# Substitutions in a nanobody against the bacterial ATP synthase epsilon chain

Target, the bacterial ATP synthase epsilon chain: MANTLKLEIVTPSAVVYSEDVSLVALPGRQGDMGIYPNHVPLMTKVAAGEVEVTRDGQKEMLAVGEGFAEVTGDRVSILTDMAALEADIDEAKAEEALKAAEDRLKGESLSDEQVIAAEAAAAAALAQLKVKRRNR

Starting nanobody (both chains are numbered sequentially): QVQLVQSGGGLVQAGGSLRLSCAASVRFLLLYSVGWYRQAPGKQRELVADIDVFGDTNYADSGKGRFTISRDNAKNTVYLQMNRLKPEDTAVYYCHARFATDKDDGAWGQGTQVTVSS

Structure prediction before any mutation:
Amino acid sequence: MANTLKLEIVTPSAVVYSEDVSLVALPGRQGDMGIYPNHVPLMTKVAAGEVEVTRDGQKEMLAVGEGFAEVTGDRVSILTDMAALEADIDEAKAEEALKAAEDRLKGESLSDEQVIAAEAAAAAALAQLKVKRRNR
Amino acid sequence: QVQLVQSGGGLVQAGGSLRLSCAASVRFLLLYSVGWYRQAPGKQRELVADIDVFGDTNYADSGKGRFTISRDNAKNTVYLQMNRLKPEDTAVYYCHARFATDKDDGAWGQGTQVTVSS
């Protein structure tokens, strides 16, 4: 059938996506990058944002947090703080999470670790909102 | 608090171009909506262009087709490219950054003078 690669998207708590796909577009540091079957080996940082998957000629969307992708010829593994399929995103909860993270960032006396965590939470919430609102 | 540092600006002849820069020390391109505003003497500060956290841009009619707002994530910088400048574009230009859920809160850059001569 079609030339495919195995895509797995993994968080610390779960394997969120595991399918054979024909194309993965992931958010790189310098912009989106597309991964086709038989791509050269690559290890790259993944920004929080949208992952677009082409599977059986259909497009599927996921929100991801910051993480890393390991690319081999027939496999892509994305390791990320957060991943959610579009259908599983609760927009209201993502909006609340964004507000909470922004409120934490307005606080005084934050440690560097607390700032980094709050920024990551905000970026993940924004990624979820990007995915959900792109069909509006 | 996010701190914004502007650069660019200056004196240019009508028809010329300038690029304004607004840089921050944090990952603000992912977290903030950023706008460029201007204020001419005796006028109220007015929006020129903005880019939201989703990357969607909006332009005021006064600069539409001549001005382009963009961001560079690697440099944590937002730009305003101004082409075909006119004397009526003369103003102090300010960048402004706010969180996605804040309506009126935010940080302002220090301002930069743009002067367009006839």

All structures and binding effects here are computed predictions, not measurements.

## R27→P + L31→F

In the binder's CDR1, R27 forms a salt bridge with target E119, and L31 rests against target E119, A122 and A123. The mutant's predicted affinity falls sharply, and it has no reliable pose. Proline removes a charge and phenylalanine may crowd the small alanines, but their effects cannot be separated.

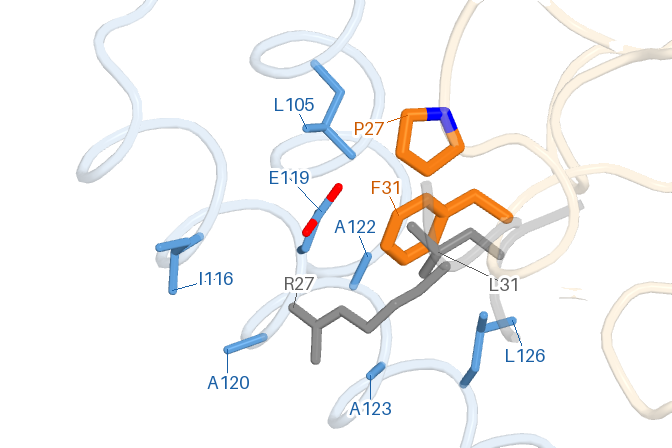
R27→P + L31→F near target E119, A122 and A123, with old side chains gray, new ones orange and target residues blue. Throughout, dashed lines are the polar contacts of just the one model drawn; only those that persist from model to model count as bonds in the text.

## F54→D

Binder F54, in CDR2, lies against target L129 and K130. With aspartate there, the modelled hold on the target is far weaker, and no dependable pose emerges. A negative charge might seem to suit the lysine, but probably cannot replace the ring's nonpolar packing.

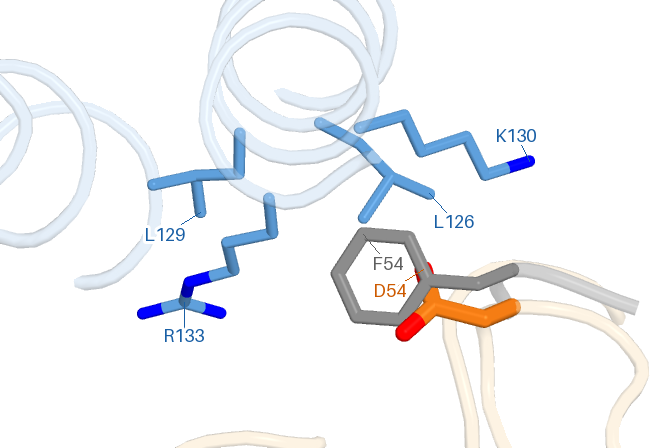
F54→D beside target L126, L129, K130 and R133.

## T101→H

Binder T101, in CDR3, touches target L98, K99 and E102, hydrogen bonding to E102 through side chain and backbone. With histidine, the target is expected to be held more tightly. H101 keeps those contacts and adds packing and a hydrogen bond with target E95, so the gain plausibly comes from a polar ring reaching farther along the helix. This mutant becomes the parent sequence.

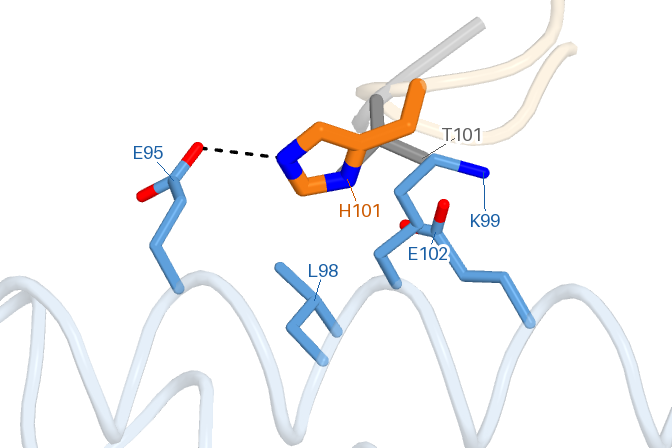
T101→H beside target E95, L98, K99 and E102.

## V53→F + F54→Y

In the parent sequence, binder V53 touches target L126, while F54 sits against L126, L129, K130 and R133. The mutant's predicted binding falls far short of the parent's. F53 reaches target L126 and K130, but Y54 only grazes K130, R133 and R136. The binder shifts, with its L30 taking over target E119 and A122 as L31 loses its contacts. The added CDR2 bulk may push it out of position.

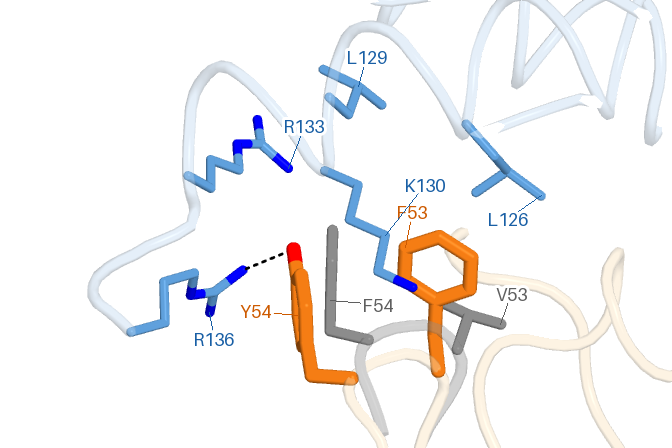
V53→F + F54→Y near target L126, L129, K130 and R133.

## F54→S

Serine replaces the binder ring that covers target L126, L129, K130 and R133. The calculation suggests much poorer binding. S54 just brushes target K130, and is probably too small and polar to cover the leucines.

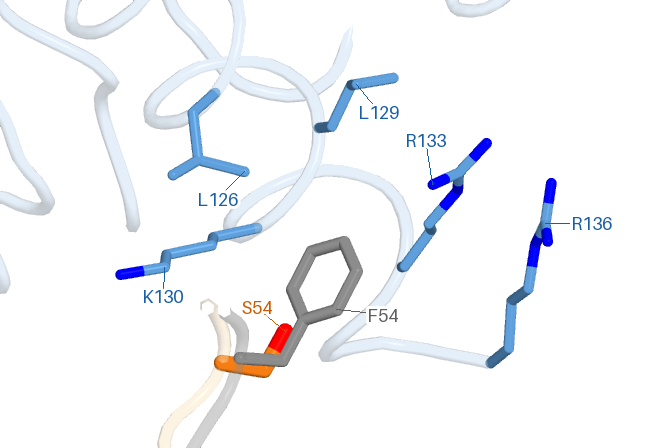
F54→S beside target L126, L129, K130 and R133.

## F54→K

Binder F54, with the same contacts, now becomes lysine. Computed affinity drops steeply, and the pose is uncertain. A flexible chain likely packs less well than a flat ring, and target K130 and R133 may repel its charge.

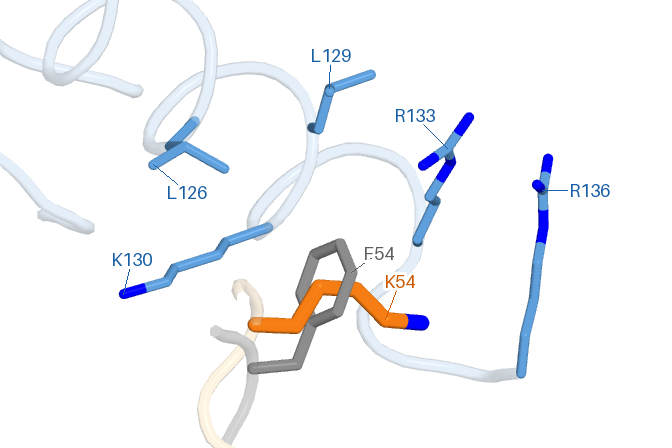
F54→K beside target L126, L129, K130 and R133.

## R98→D + H101→S

In CDR3, binder R98 has no consistent target contact, whereas H101 hydrogen bonds to target E95 and E102 and touches L98 and K99. The mutant's predicted hold is much weaker, with no trustworthy pose. Serine lacks histidine's reach, and the charge reversal could disturb the loop or repel the nearby target glutamates. Either might be responsible.

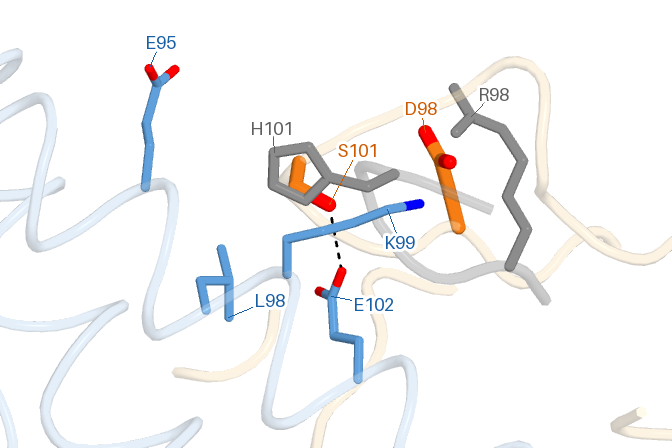
R98→D + H101→S near target E95, L98, K99 and E102.

## H101→Y + D102→S

Binder H101 spans target E95, L98, K99 and E102, and binder D102 forms a salt bridge with target K106. With both replaced, the model expects a tighter hold. Y101 gives up histidine's side-chain hydrogen bonds to the glutamates, but reaches target L129 and hydrogen bonds to R133. S102 hydrogen bonds to target D103 and K106, and through backbone to E102. Binder K103 also gains a backbone hydrogen bond with target K106.

Tyrosine's reach may help, as may removing a negative charge near target E102 and D103, though neither substitution is tested alone. Both enter the parent sequence.

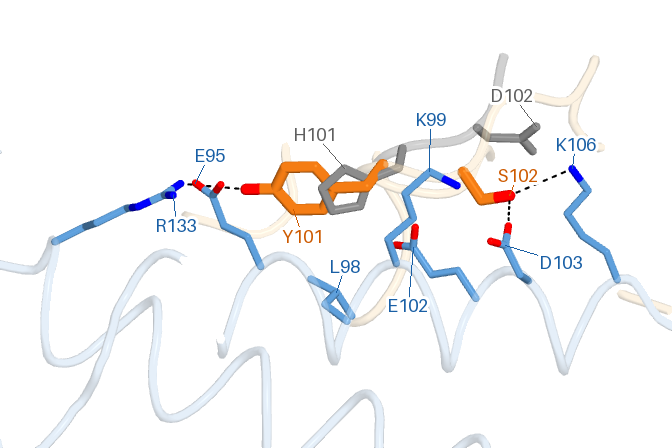
H101→Y + D102→S near target E95, L98, E102, D103, K106 and R133.

## F54→Y

Binder F54, still against target L126, L129, K130 and R133, gains only a hydroxyl group. In the prediction, this mutant badly underperforms the parent sequence and lacks a convincing pose. The site may have no room or hydrogen-bond partner for the hydroxyl, so being aromatic appears insufficient.

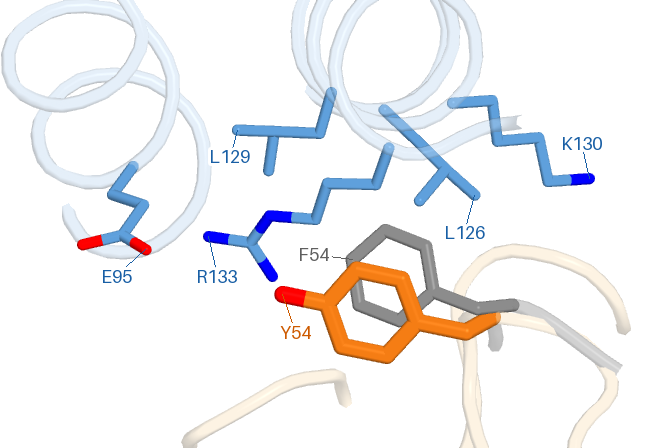
F54→Y, overlaid on the parent's pose, near target L126, L129, K130 and R133.

## L30→P + S33→P

In CDR1, binder L30 only skims target L126, and S33 makes no lasting contact. The computed result points to better binding. The prolines add no contacts themselves, but their neighbors rearrange. Binder F28 exchanges packing on target E119 for a backbone hydrogen bond, Y32 gains a hydrogen bond to E119, and R27 loses salt bridges with target E66 and E119.

Proline restricts the backbone, so one or both may steady a favorable loop shape. The pair is carried into the parent sequence.

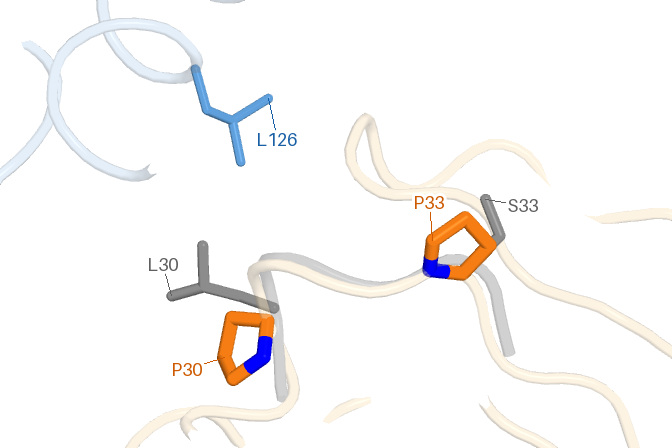
L30→P + S33→P with target L126.

## A100→L + Y101→I

Binder A100 and Y101 both make backbone hydrogen bonds with target E102, and Y101 also touches target E95, L98, K99 and L129. The mutant's predicted affinity decreases greatly. The backbone bonds survive and both new side chains touch target L98, but I101 reaches neither E95 nor L129.

Elsewhere, binder V53 gains a backbone hydrogen bond with target K130, while F54 leaves target L126 and L129, and Y32 loses E119. Reshaping CDR3 apparently unsettles the other loops too.

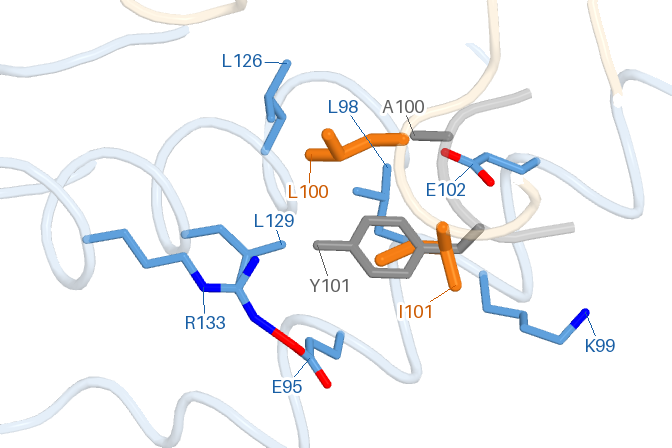
A100→L + Y101→I near target E95, L98, K99, E102 and L129.

## V53→Y + F54→W

Binder V53 and F54 share target L126, with F54 extending to L129, K130 and R133. With these larger residues, the modelled grip is far weaker and no clear pose is found. As with the earlier CDR2 pair, crowding is a plausible cause.

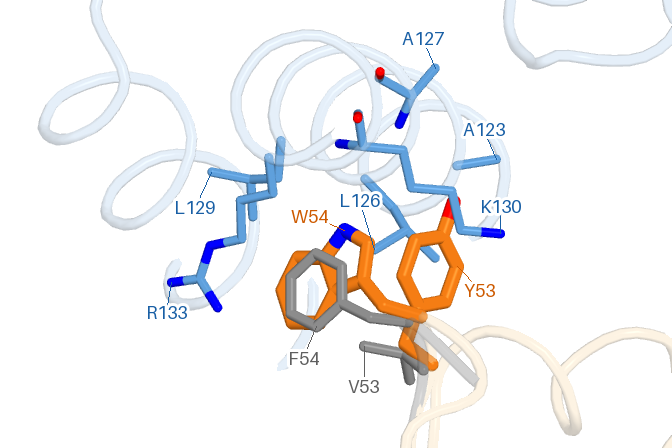
V53→Y + F54→W, overlaid on the parent's pose, near target L126, L129, K130 and R133.

## Y101→R + D104→F

Binder Y101 lies across target E95, L98, K99 and L129, while D104 makes only glancing contact with target K106. The target is predicted to be held much more weakly, without a reliable pose. Arginine may fit poorly beside the target's leucines and K99, but the new phenylalanine could also disturb CDR3.

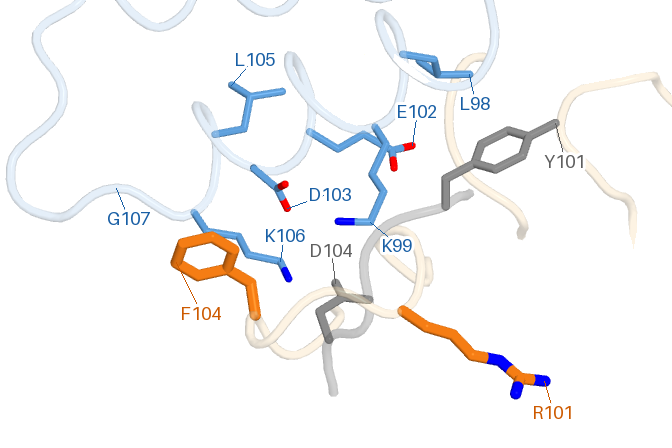
Y101→R + D104→F, overlaid on the parent's pose, near target L98, K99, E102 and K106.

## Y32→R

Binder Y32, in CDR1, hydrogen bonds to target E119. The arginine mutant's computed binding trails that of the parent sequence. Although it could in principle pair with glutamate, R32 makes no stable target contact. Tyrosine's rigid ring probably positions a hydrogen-bond donor better.

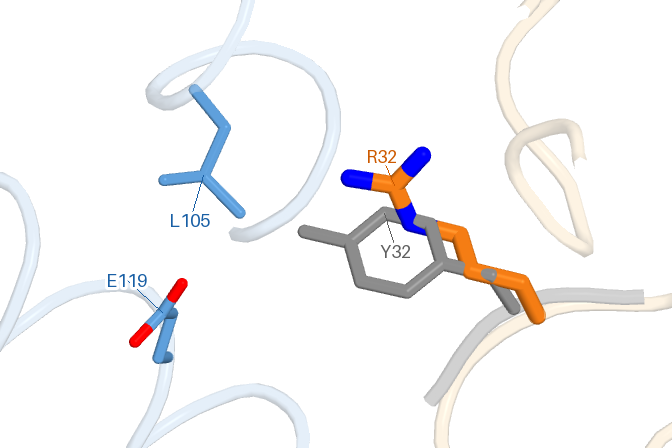
Y32→R near target L105 and E119.

## F28→L + L31→R

Binder F28 makes a backbone hydrogen bond with target E119, and L31 nestles against E119, A122 and A123. Modelling suggests far poorer binding and leaves the pose unresolved. Arginine may be ill suited to the nonpolar alanine surface, or losing the F28 ring may alter the loop.

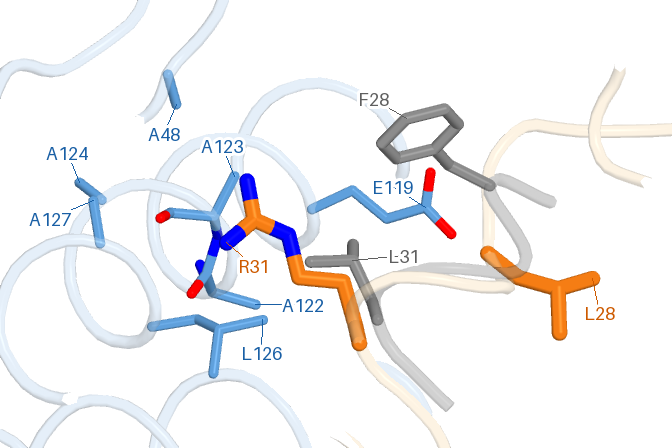
F28→L + L31→R, overlaid on the parent's pose, near target E119, A122 and A123.

## L31→M + S102→R

Binder L31 covers target E119, A122 and A123, while S102 hydrogen bonds to target D103 and, through backbone, to E102. Predicted affinity declines sharply, with no dependable pose. Despite the acidic neighbors, arginine may be too large or too near target K106, and methionine may fit less snugly than leucine.

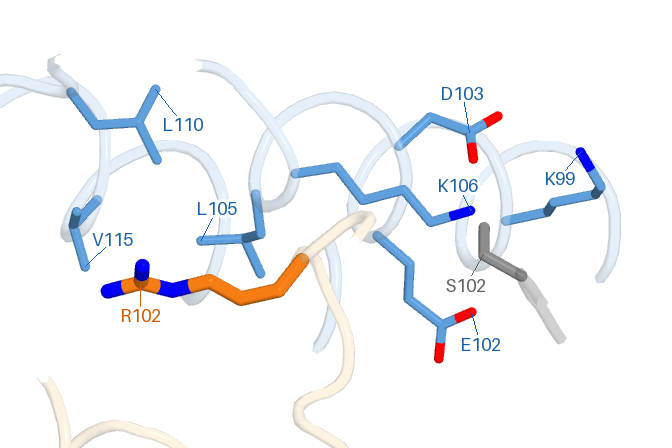
S102→R near target E102, D103 and K106.

## The resulting design

The best design carries L30→P + S33→P + T101→Y + D102→S. It is predicted to bind far better than the starting nanobody, with a confidently modelled interface.

Final sequence: QVQLVQSGGGLVQAGGSLRLSCAASVRFLPLYPVGWYRQAPGKQRELVADIDVFGDTNYADSGKGRFTISRDNAKNTVYLQMNRLKPEDTAVYYCHARFAYSKDDGAWGQGTQVTVSS

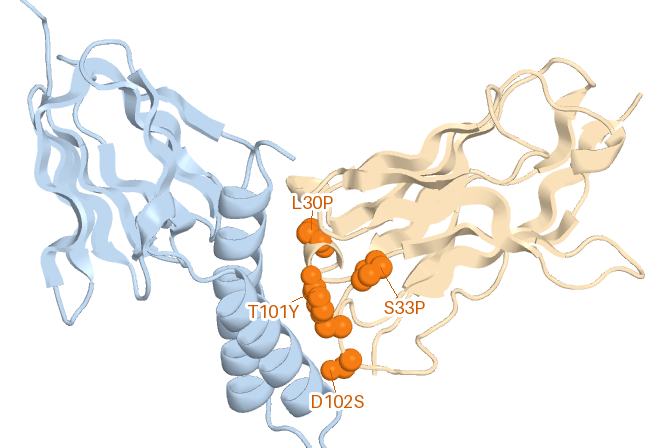
The final complex, with the target pale blue, the binder pale orange and side chains that differ from the start as orange spheres.

## What this target wants from a binder

The predictions favor nonpolar packing on the target's helices, anchored by hydrogen bonds to target E102 and E119. The clearest preference is for phenylalanine at binder position 54, against target L126, L129, K130 and R133, with V53 alongside. Aspartate, serine, lysine and even tyrosine at 54 each bring a large predicted loss, as does enlarging both positions together.

In CDR3, the predictions favor a ring with a polar group at 101, with tyrosine reaching target L98 and L129, paired with a small, neutral serine at 102. Backbone hydrogen bonds link binder residues 100 to 102 with target E102, and binder K103 with target K106. Binder F99 lies against target E102, L105 and K106, though it is never varied.

In CDR1, they favor L31 over target A122 and A123, Y32 and the F28 backbone bonding to target E119, and the proline pair at 30 and 33. Every mutant that alters L31 fares poorly, although each carries a second substitution.

Across the interface, the predictions argue against adding a charge merely because an opposite one lies nearby. Some favored mutants even give up salt bridges, which suggests that fit and well-placed hydrogen bonds matter more here.